# Side-chain replacements in an antibody against the bacterial ribonuclease P protein

The target was the protein component of bacterial ribonuclease P: MLASLNRLTSSTDFARTTKSGARASTRTLAGYVLPEPSLTETKIGFIVSKSVGGSVSRHRVTRQLRHLSREQFHLLPTKSLVVVRAIQNTQDYSNDTVQLFNKLAEKVKKNTEVK

The starting binder was an antibody Fv: VH: EVQLVESGGGLVQPGGSLRLSCAASGFTYSDALDNWVRQAPGKGLEWVGEIESKFNNYTTHYAESVKGRFTISRDDSKNSLYLQMNSLKTEDTAVYYCAREGGYDPDSDGADQLSDPWGQGTTVTVSS VL: DIVMTQTPLSLSVTPGQPASISCKSSQSLDLFDGGLDINWVLQKPGQSPQRLIYELFFRDSGVPDRFSGSGSGTDFTLKISRVEAEDVGVYYCMQDQDDPTFGQGTKLEIK

Predicted structure:
Amino acid sequence: MLASLNRLTSSTDFARTTKSGARASTRTLAGYVLPEPSLTETKIGFIVSKSVGGSVSRHRVTRQLRHLSREQFHLLPTKSLVVVRAIQNTQDYSNDTVQLFNKLAEKVKKNTEVK
Amino acid sequence: EVQLVESGGGLVQPGGSLRLSCAASGFTYSDALDNWVRQAPGKGLEWVGEIESKFNNYTTHYAESVKGRFTISRDDSKNSLYLQMNSLKTEDTAVYYCAREGGYDPDSDGADQLSDPWGQGTTVTVSS
Amino acid sequence: DIVMTQTPLSLSVTPGQPASISCKSSQSLDLFDGGLDINWVLQKPGQSPQRLIYELFFRDSGVPDRFSGSGSGTDFTLKISRVEAEDVGVYYCMQDQDDPTFGQGTKLEIK
Repeated sequence: MLASLNRLTSSTDFARTTKSGARASTRTLAGYVLPEPSLTETKIGFIVSKSVGGSVSRHRVTRQLRHLSREQFHLLPTKSLVVVRAIQNTQDYSNDTVQLFNKLAEKVKKNTEVK
Repeated sequence: EVQLVESGGGLVQPGGSLRLSCAASGFTYSDALDNWVRQAPGKGLEWVGEIESKFNNYTTHYAESVKGRFTISRDDSKNSLYLQMNSLKTEDTAVYYCAREGGYDPDSDGADQLSDPWGQGTTVTVSS
Repeated sequence: DIVMTQTPLSLSVTPGQPASISCKSSQSLDLFDGGLDINWVLQKPGQSPQRLIYELFFRDSGVPDRFSGSGSGTDFTLKISRVEAEDVGVYYCMQDQDDPTFGQGTKLEIK
């Protein structure tokens, strides 16, 4: 599970991560990563769409995504703002989470290269 | 573009029953969560209930004020949502709207959210 | 149920001036852990409600950037940086963390 220090809790940081971060998507997930050297550690937040269902279903999906995403932090630059969005319902997000974080890592690496 | 059209409103006596329909047209997501919302004359908005998609076994939830009297159902083959209202009371007098939770554009990185449409409403009057 | 309380209930604004509508929830919302479950809905005179802001601060398609949402915990705000004549109507906040509940509405009028 994610420690409280890894939780993204700023509406401003949510907004700028989704606006300015490196972006990727899979069939069921979308993601955003914004490197932020001023952080003490990576912060991650989640947006689970109502297309997933009512509040009980959304809480279940959030818990699954939080658990799965923790295992993938090592793929991203240290000290990043991260947002993960569930865009379609499924029972198991494991494969899509791995795919998403690999795509994000590739996209953020490309964004930091000169030319 | 998605459009929602409510129908089935009318005048009914207390204790009576009425069935509302909401027809969706245009592109819609089958996993959408559907809602009924009402507005009494001169009052604000009040959520009535929701029905989840087939993926969540069409589970329904209701506001306390209508629990046991109203039933929401949907027919995905007709792209339609229904509200069965029984044991109607004068306080159920309102304009009834259907609203559908939108999906996401799957073709964009980061998947932009589509608009959540509301219907134009159908009027229910419960009066002796 | 989570009660949403709006202030003010009525607002009269000179065109071009800013406006601010407050919405307070009866309990803290856990917005950043699974959803940004605050929405703002506008009902213009004689029209159906329409979503203005979703997920706390995202503007719906076609909504001008003079509209912005913010907040956390129990306190949420809709701001209009410069009110225009077309902004008249009733503004509702709504939470959907649990069963959805709306605020009482704030009627915006032009002075």

Binder residues carry HC or LC, for heavy or light chain, and unlabelled residues are the target's. Numbering runs sequentially along each chain.

The site offered a hydrophobic patch at Phe14 and Ile47, exposed backbone at Gly53 and Gly54, and many basic residues, including Lys50, Arg58 and Arg85. Nothing was measured in a laboratory: every structure and outcome here was computed.

## 1. HC Phe55→Ala / LC Gln97→Glu

HC Phe55 rested against Asn89 and Thr90, while LC Gln97 grazed Ser55 and Arg58. With both replaced, the antibody was predicted to bind about equally well, so the start remained the parent sequence, the design to beat.

The alanine only brushed Asn89, the glutamate's backbone hydrogen-bonded to Ser55, and LC Asp37 paired with Arg58. These gains may have offset the lost packing.

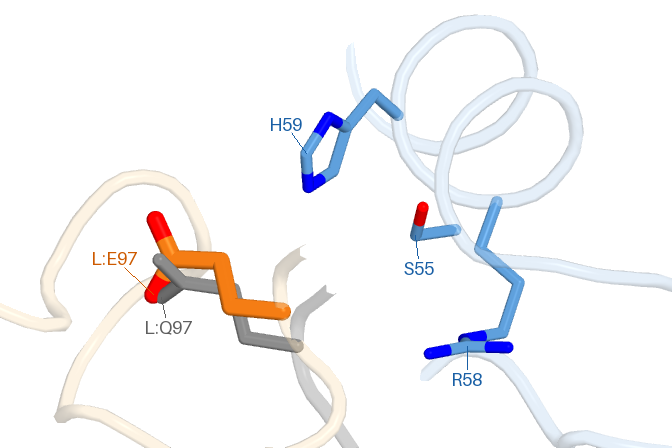
LC Gln97→Glu, old side chain gray and new orange, with target Ser55, Arg58 and His59 in blue. Dashes in these pictures mark polar contacts in a single prediction; some don't hold up in repeat predictions, and the text doesn't count them.

## 2. HC Gly102→Ser / LC Glu55→Gln

HC Gly102 skimmed Ser51, and LC Glu55 lay against Ile47, salt-bridged to Arg85. Of the two designs, the better predicted binder was the parent sequence.

The serine still only skimmed Ser51, while the glutamine traded the salt bridge for a hydrogen bond to Val48's backbone. Losing the charge was the likelier cause.

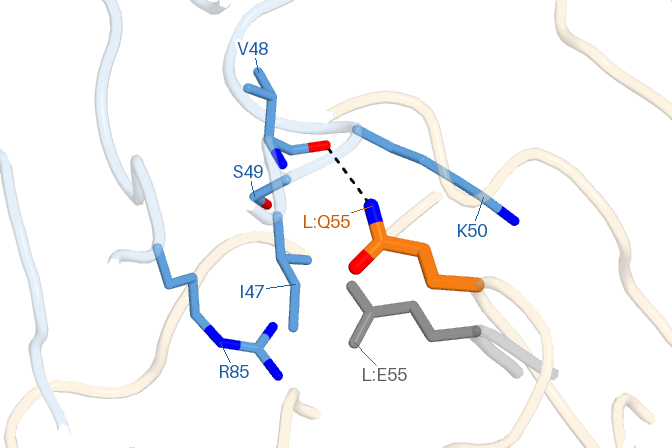
LC Glu55→Gln with Ile47, Val48 and Arg85.

## 3. LC Gly35→Leu / LC Leu36→Ile / LC Glu55→Thr

LC Gly35 lightly touched Phe46 through Val48, LC Leu36 covered Phe14 and Ile47, and LC Glu55 paired with Arg85. Against the parent sequence, these replacements were predicted to leave a far poorer binder.

No reliable binding arrangement emerged, so contacts could not tell us which replacement was responsible.

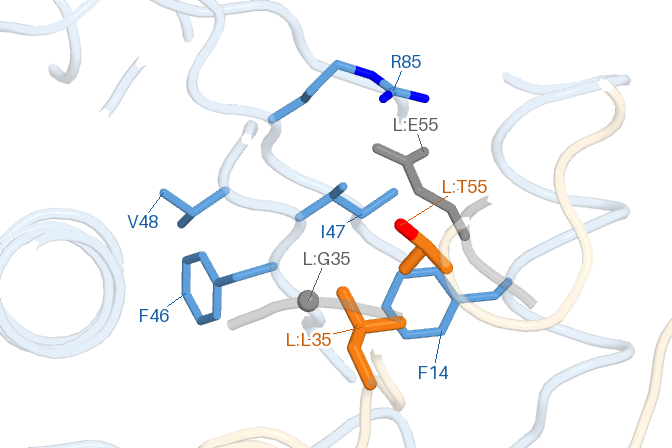
LC Gly35→Leu / LC Glu55→Thr, laid onto the parent's pose, with Phe14, Ile47 and Arg85.

## 4. HC Ser53→Ala / HC Gln113→Glu / LC Asp99→Leu

None of these residues touched the target steadily. The variant's predicted binding surpassed that of the parent sequence, and all three replacements were carried forward.

The antibody shifted, and HC Glu113 hydrogen-bonded to Ser49 and the Lys50 backbone. LC Phe32 reached His59, while HC Tyr104 lost packing against Ser49 and Arg85. An acid plausibly suited this basic neighbourhood, though its effect was not isolated.

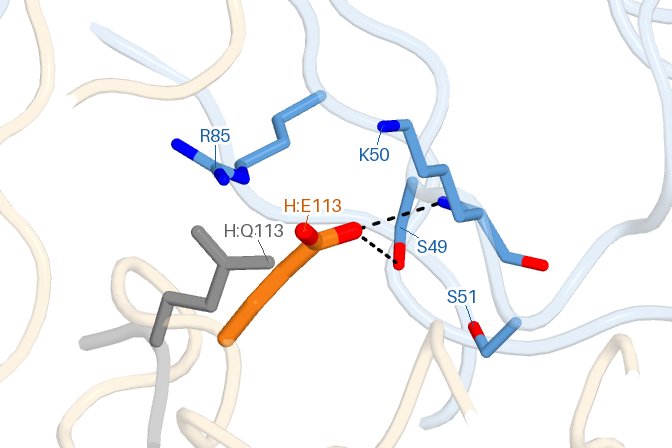
HC Gln113→Glu with Ser49, Lys50, Ser51 and Arg85.

## 5. LC Asp33→Thr / LC Leu99→Arg

LC Asp33 formed a salt bridge with Arg66, and LC Leu99 had no lasting contact. In the model, this variant engaged the target more strongly and became the parent sequence.

The threonine merely grazed His59, Thr62 and Arg66, and the arginine brushed Ser55. LC Asp37 gained a salt bridge to Arg58 as HC Glu101 lost its own to Lys50. That exchange did not clearly explain the improvement.

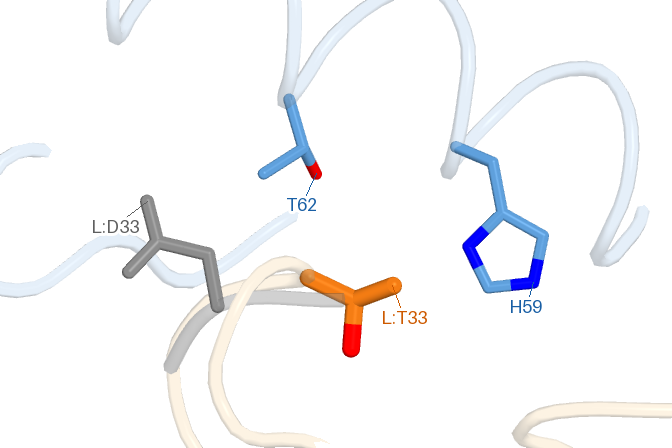
LC Asp33→Thr with His59 and Thr62, the old binder laid onto the new pose.

## 6. HC Glu52→Gly

HC Glu52 sat against Gly53 and hydrogen-bonded to Ser57 and the Gly54 backbone. With glycine there, the antibody was predicted to bind far worse.

Those contacts vanished, and HC Leu33 also left Gly53 and Gly54. The carboxylate had probably anchored this loop, whose glycines leave backbone open to hydrogen bonding.

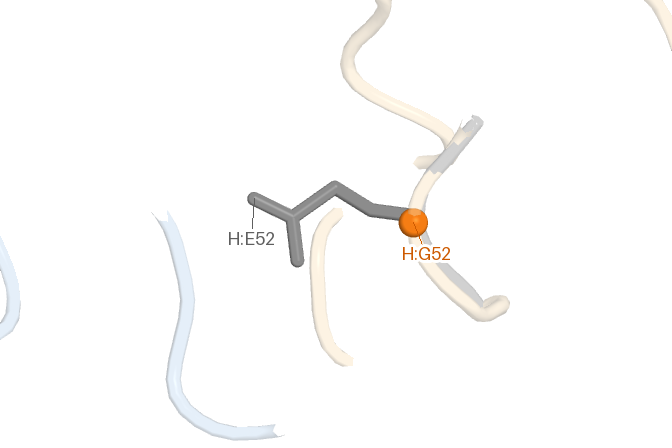
HC Glu52→Gly, the old binder laid onto the new pose, with no target residue close enough to draw.

## 7. HC Leu33→Trp

HC Leu33 lay across Gly53 and Gly54. Between parent sequence and variant, the better predicted binder was the parent, by a wide margin.

Tryptophan packed against Lys50 and Gly53 and hydrogen-bonded to the Lys50 backbone, but HC Glu52 lost its hold on the loop. The bulky ring apparently bought its contacts at a neighbour's expense.

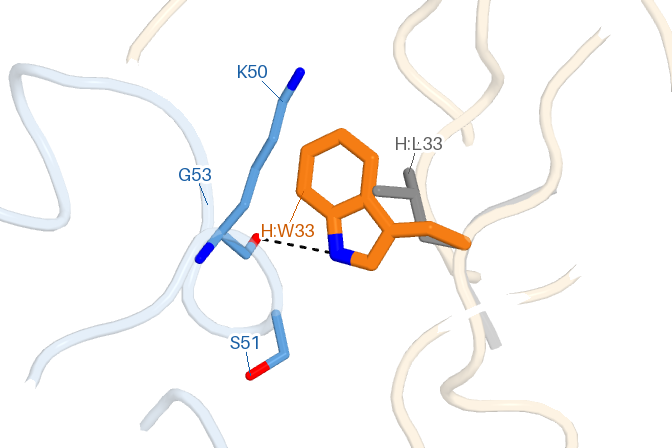
HC Leu33→Trp with Lys50, Ser51 and Gly53, the old binder laid onto the new pose.

## 8. HC Phe55→Gln / HC Glu113→Pro / LC Gln97→Glu

HC Phe55 covered Asn89 through Gln91, HC Glu113 engaged Ser49 and Lys50, and the LC Gln97 backbone bonded to His59. These replacements were predicted to leave a poorer binder.

The His59 bond survived, but the glutamine made only glancing contacts and the proline no steady ones. Since the other two positions had tolerated change in variant 1, suspicion fell on the proline.

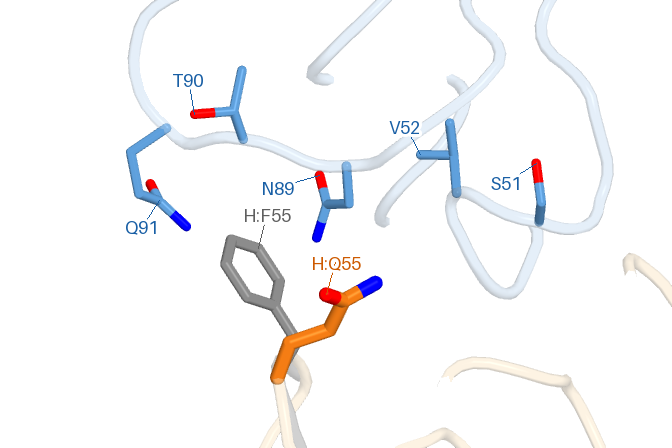
HC Phe55→Gln with Val52, Asn89, Thr90 and Gln91.

## 9. HC Tyr29→Phe / HC Ala111→Pro / LC Gly34→Asp

Here only HC Ala111 had a steady contact, from its backbone to Arg85. The variant's predicted binding trailed far behind that of the parent sequence.

The proline met Arg23, Ala30 and Tyr32, and the aspartate bonded to His59. However, the antibody shifted, HC Leu33 left the glycine loop, and HC Glu113 released Ser49. Those losses probably outweighed the gains.

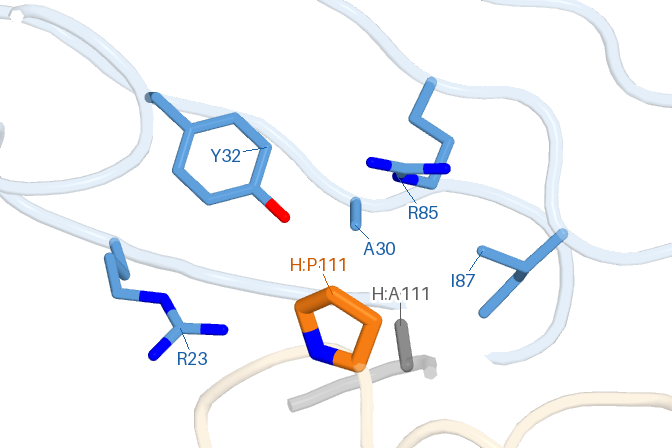
HC Ala111→Pro with Arg23, Ala30, Tyr32 and Arg85.

## 10. LC Phe57→Trp

LC Phe57 rested on Phe14 and Ala15. The modelled variant engaged the target less strongly than the parent sequence did.

Tryptophan kept Phe14 but exchanged Ala15 for Ser11, while LC Phe58 lost Thr18 and HC Glu113 lost Ser49. The larger ring may have fitted this helix face poorly.

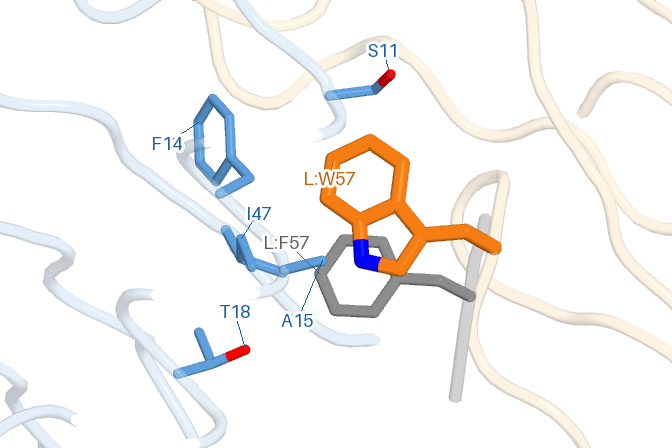
LC Phe57→Trp with Ser11, Phe14, Ala15 and Thr18.

## 11. LC Gly34→Leu

LC Gly34 had no steady partner. With leucine there, the antibody was predicted to bind far worse.

Leucine reached His59, but HC Leu33 slid from the glycine loop to Lys50, and HC Ala111 lost its bond to Arg85. Adding a side chain seemed to disturb distant parts of the interface.

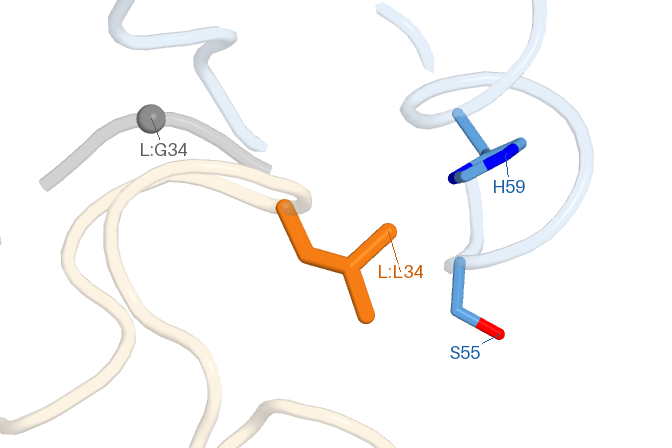
LC Gly34→Leu with Ser55 and His59, the old binder laid onto the new pose.

## 12. HC Leu33→Phe

This replacement returned to the leucine covering Gly53 and Gly54. Of the two designs, the parent sequence was the better predicted binder.

Like tryptophan, phenylalanine touched Lys50 and Gly53 but missed Gly54. A smaller, branched side chain probably followed the loop more closely.

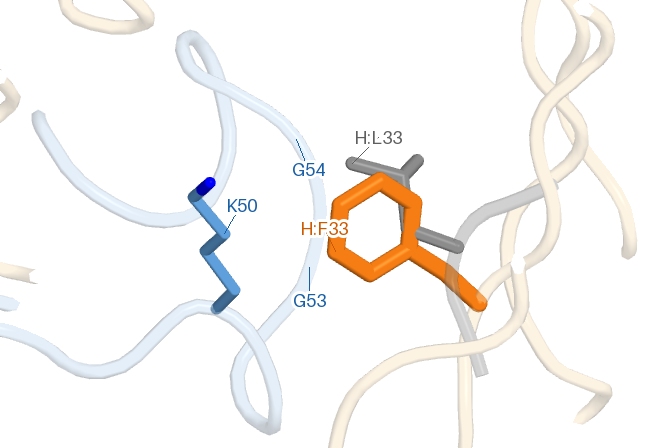
HC Leu33→Phe with Lys50, Gly53 and Gly54.

## 13. LC Gly34→Phe

LC Gly34, still without steady contacts, now became aromatic. Against the parent sequence, this was predicted to leave a poorer binder.

The ring met His59, but hydrogen bonds from HC Glu113 to Ser49 and LC Asn39 to Lys50 disappeared. Leucine had cost more, so size alone was no explanation. Perhaps the antibody's loop needed glycine's backbone freedom.

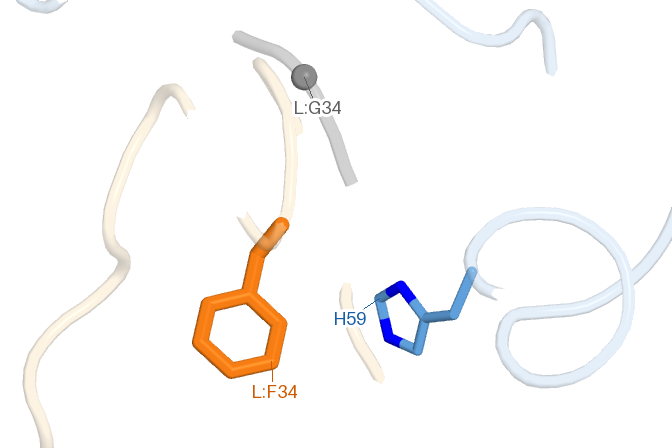
LC Gly34→Phe with His59, the old binder laid onto the new pose.

## 14. LC Thr33→Asn / LC Phe58→Tyr / LC Pro100→Asp

LC Thr33 grazed His59, Thr62 and Arg66, LC Phe58 lay on Thr18 and Ile47, and LC Pro100 had no steady contact. The variant's predicted binding trailed that of the parent sequence.

Each newcomer found polar partners: asparagine the Val48 backbone, tyrosine Thr18 and Arg85, and aspartate Lys50. Yet the antibody shifted, pulling HC Leu33 off the glycine loop and HC Glu52 off Ser57, which likely cost more.

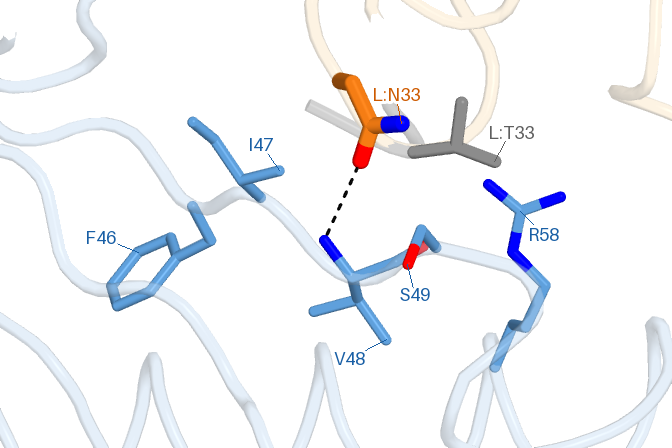
LC Thr33→Asn with Ile47, Val48 and Arg58, the old binder laid onto the new pose.

## 15. HC Phe55→His

HC Phe55 spanned Asn89 through Gln91. The modelled variant engaged the target about as strongly as the parent sequence, which was kept.

Histidine stayed against Asn89 and hydrogen-bonded to the Val52 backbone, possibly compensating for its reduced packing.

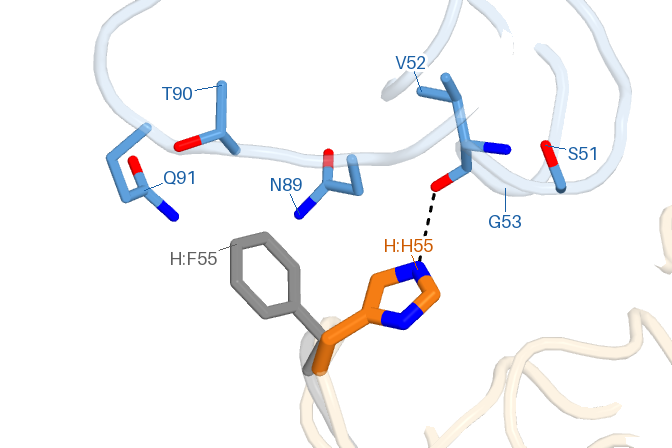
HC Phe55→His with Val52, Asn89, Thr90 and Gln91.

## 16. LC Phe58→His

LC Phe58 leaned on Thr18 and Ile47. With histidine there, the antibody was predicted to bind better, and the replacement was kept.

Histidine itself only brushed Arg85. Elsewhere, HC Leu33 added Lys50 without leaving the glycines, HC Glu101 regained its Lys50 salt bridge, and the HC Asp109 backbone bonded to Arg23. The smaller ring may have let the heavy chain settle.

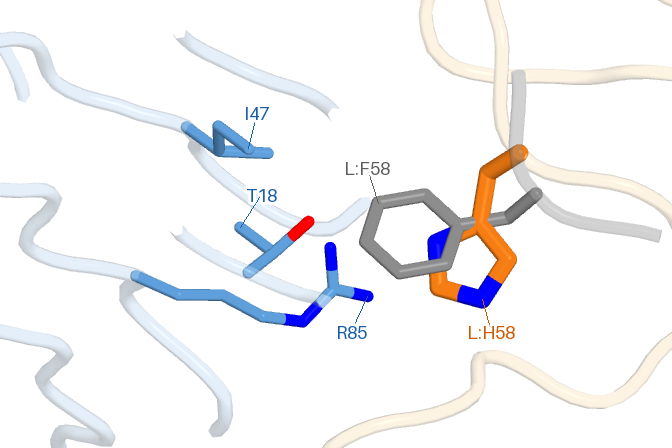
LC Phe58→His with Thr18, Ile47 and Arg85.

## What the predictions favored

Variant 16 was the best overall, with predicted binding far better than the start's. It carried HC Ser53→Ala / HC Gln113→Glu / LC Asp33→Thr / LC Phe58→His / LC Asp99→Arg.

Its sequence was: VH: EVQLVESGGGLVQPGGSLRLSCAASGFTYSDALDNWVRQAPGKGLEWVGEIEAKFNNYTTHYAESVKGRFTISRDDSKNSLYLQMNSLKTEDTAVYYCAREGGYDPDSDGADELSDPWGQGTTVTVSS VL: DIVMTQTPLSLSVTPGQPASISCKSSQSLDLFTGGLDINWVLQKPGQSPQRLIYELFHRDSGVPDRFSGSGSGTDFTLKISRVEAEDVGVYYCMQDQDRPTFGQGTKLEIK

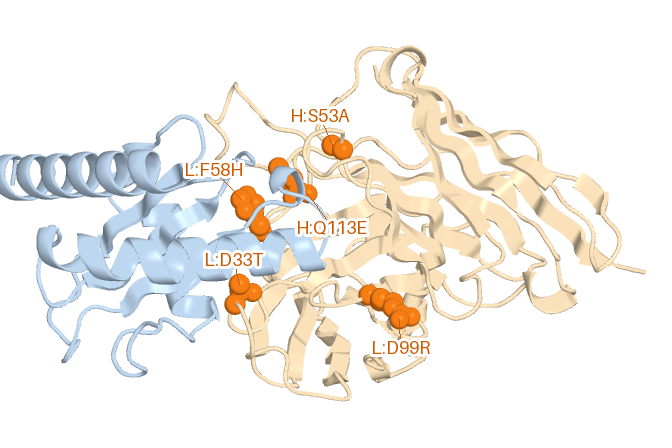
The final complex, target pale blue and binder pale orange, with side chains differing from the start as orange spheres.

The predictions favored a close grip on the glycine loop, with glutamate at HC 52 and leucine at HC 33. They favored acids facing the basic residues: HC Glu101 and HC Glu113 near Lys50, LC Asp37 and LC Asp96 at Arg58, and LC Glu55 at Arg85. Hydrophobic LC Leu36 and LC Phe57 covered the Phe14 patch, with histidine preferred at LC 58, while HC 55 tolerated some variety.

They disfavored aromatic rings at HC 33, tryptophan at LC 57, and every tested replacement of LC Gly34. Above all, they argued against adding contacts that pulled the antibody off Gly53 and Gly54.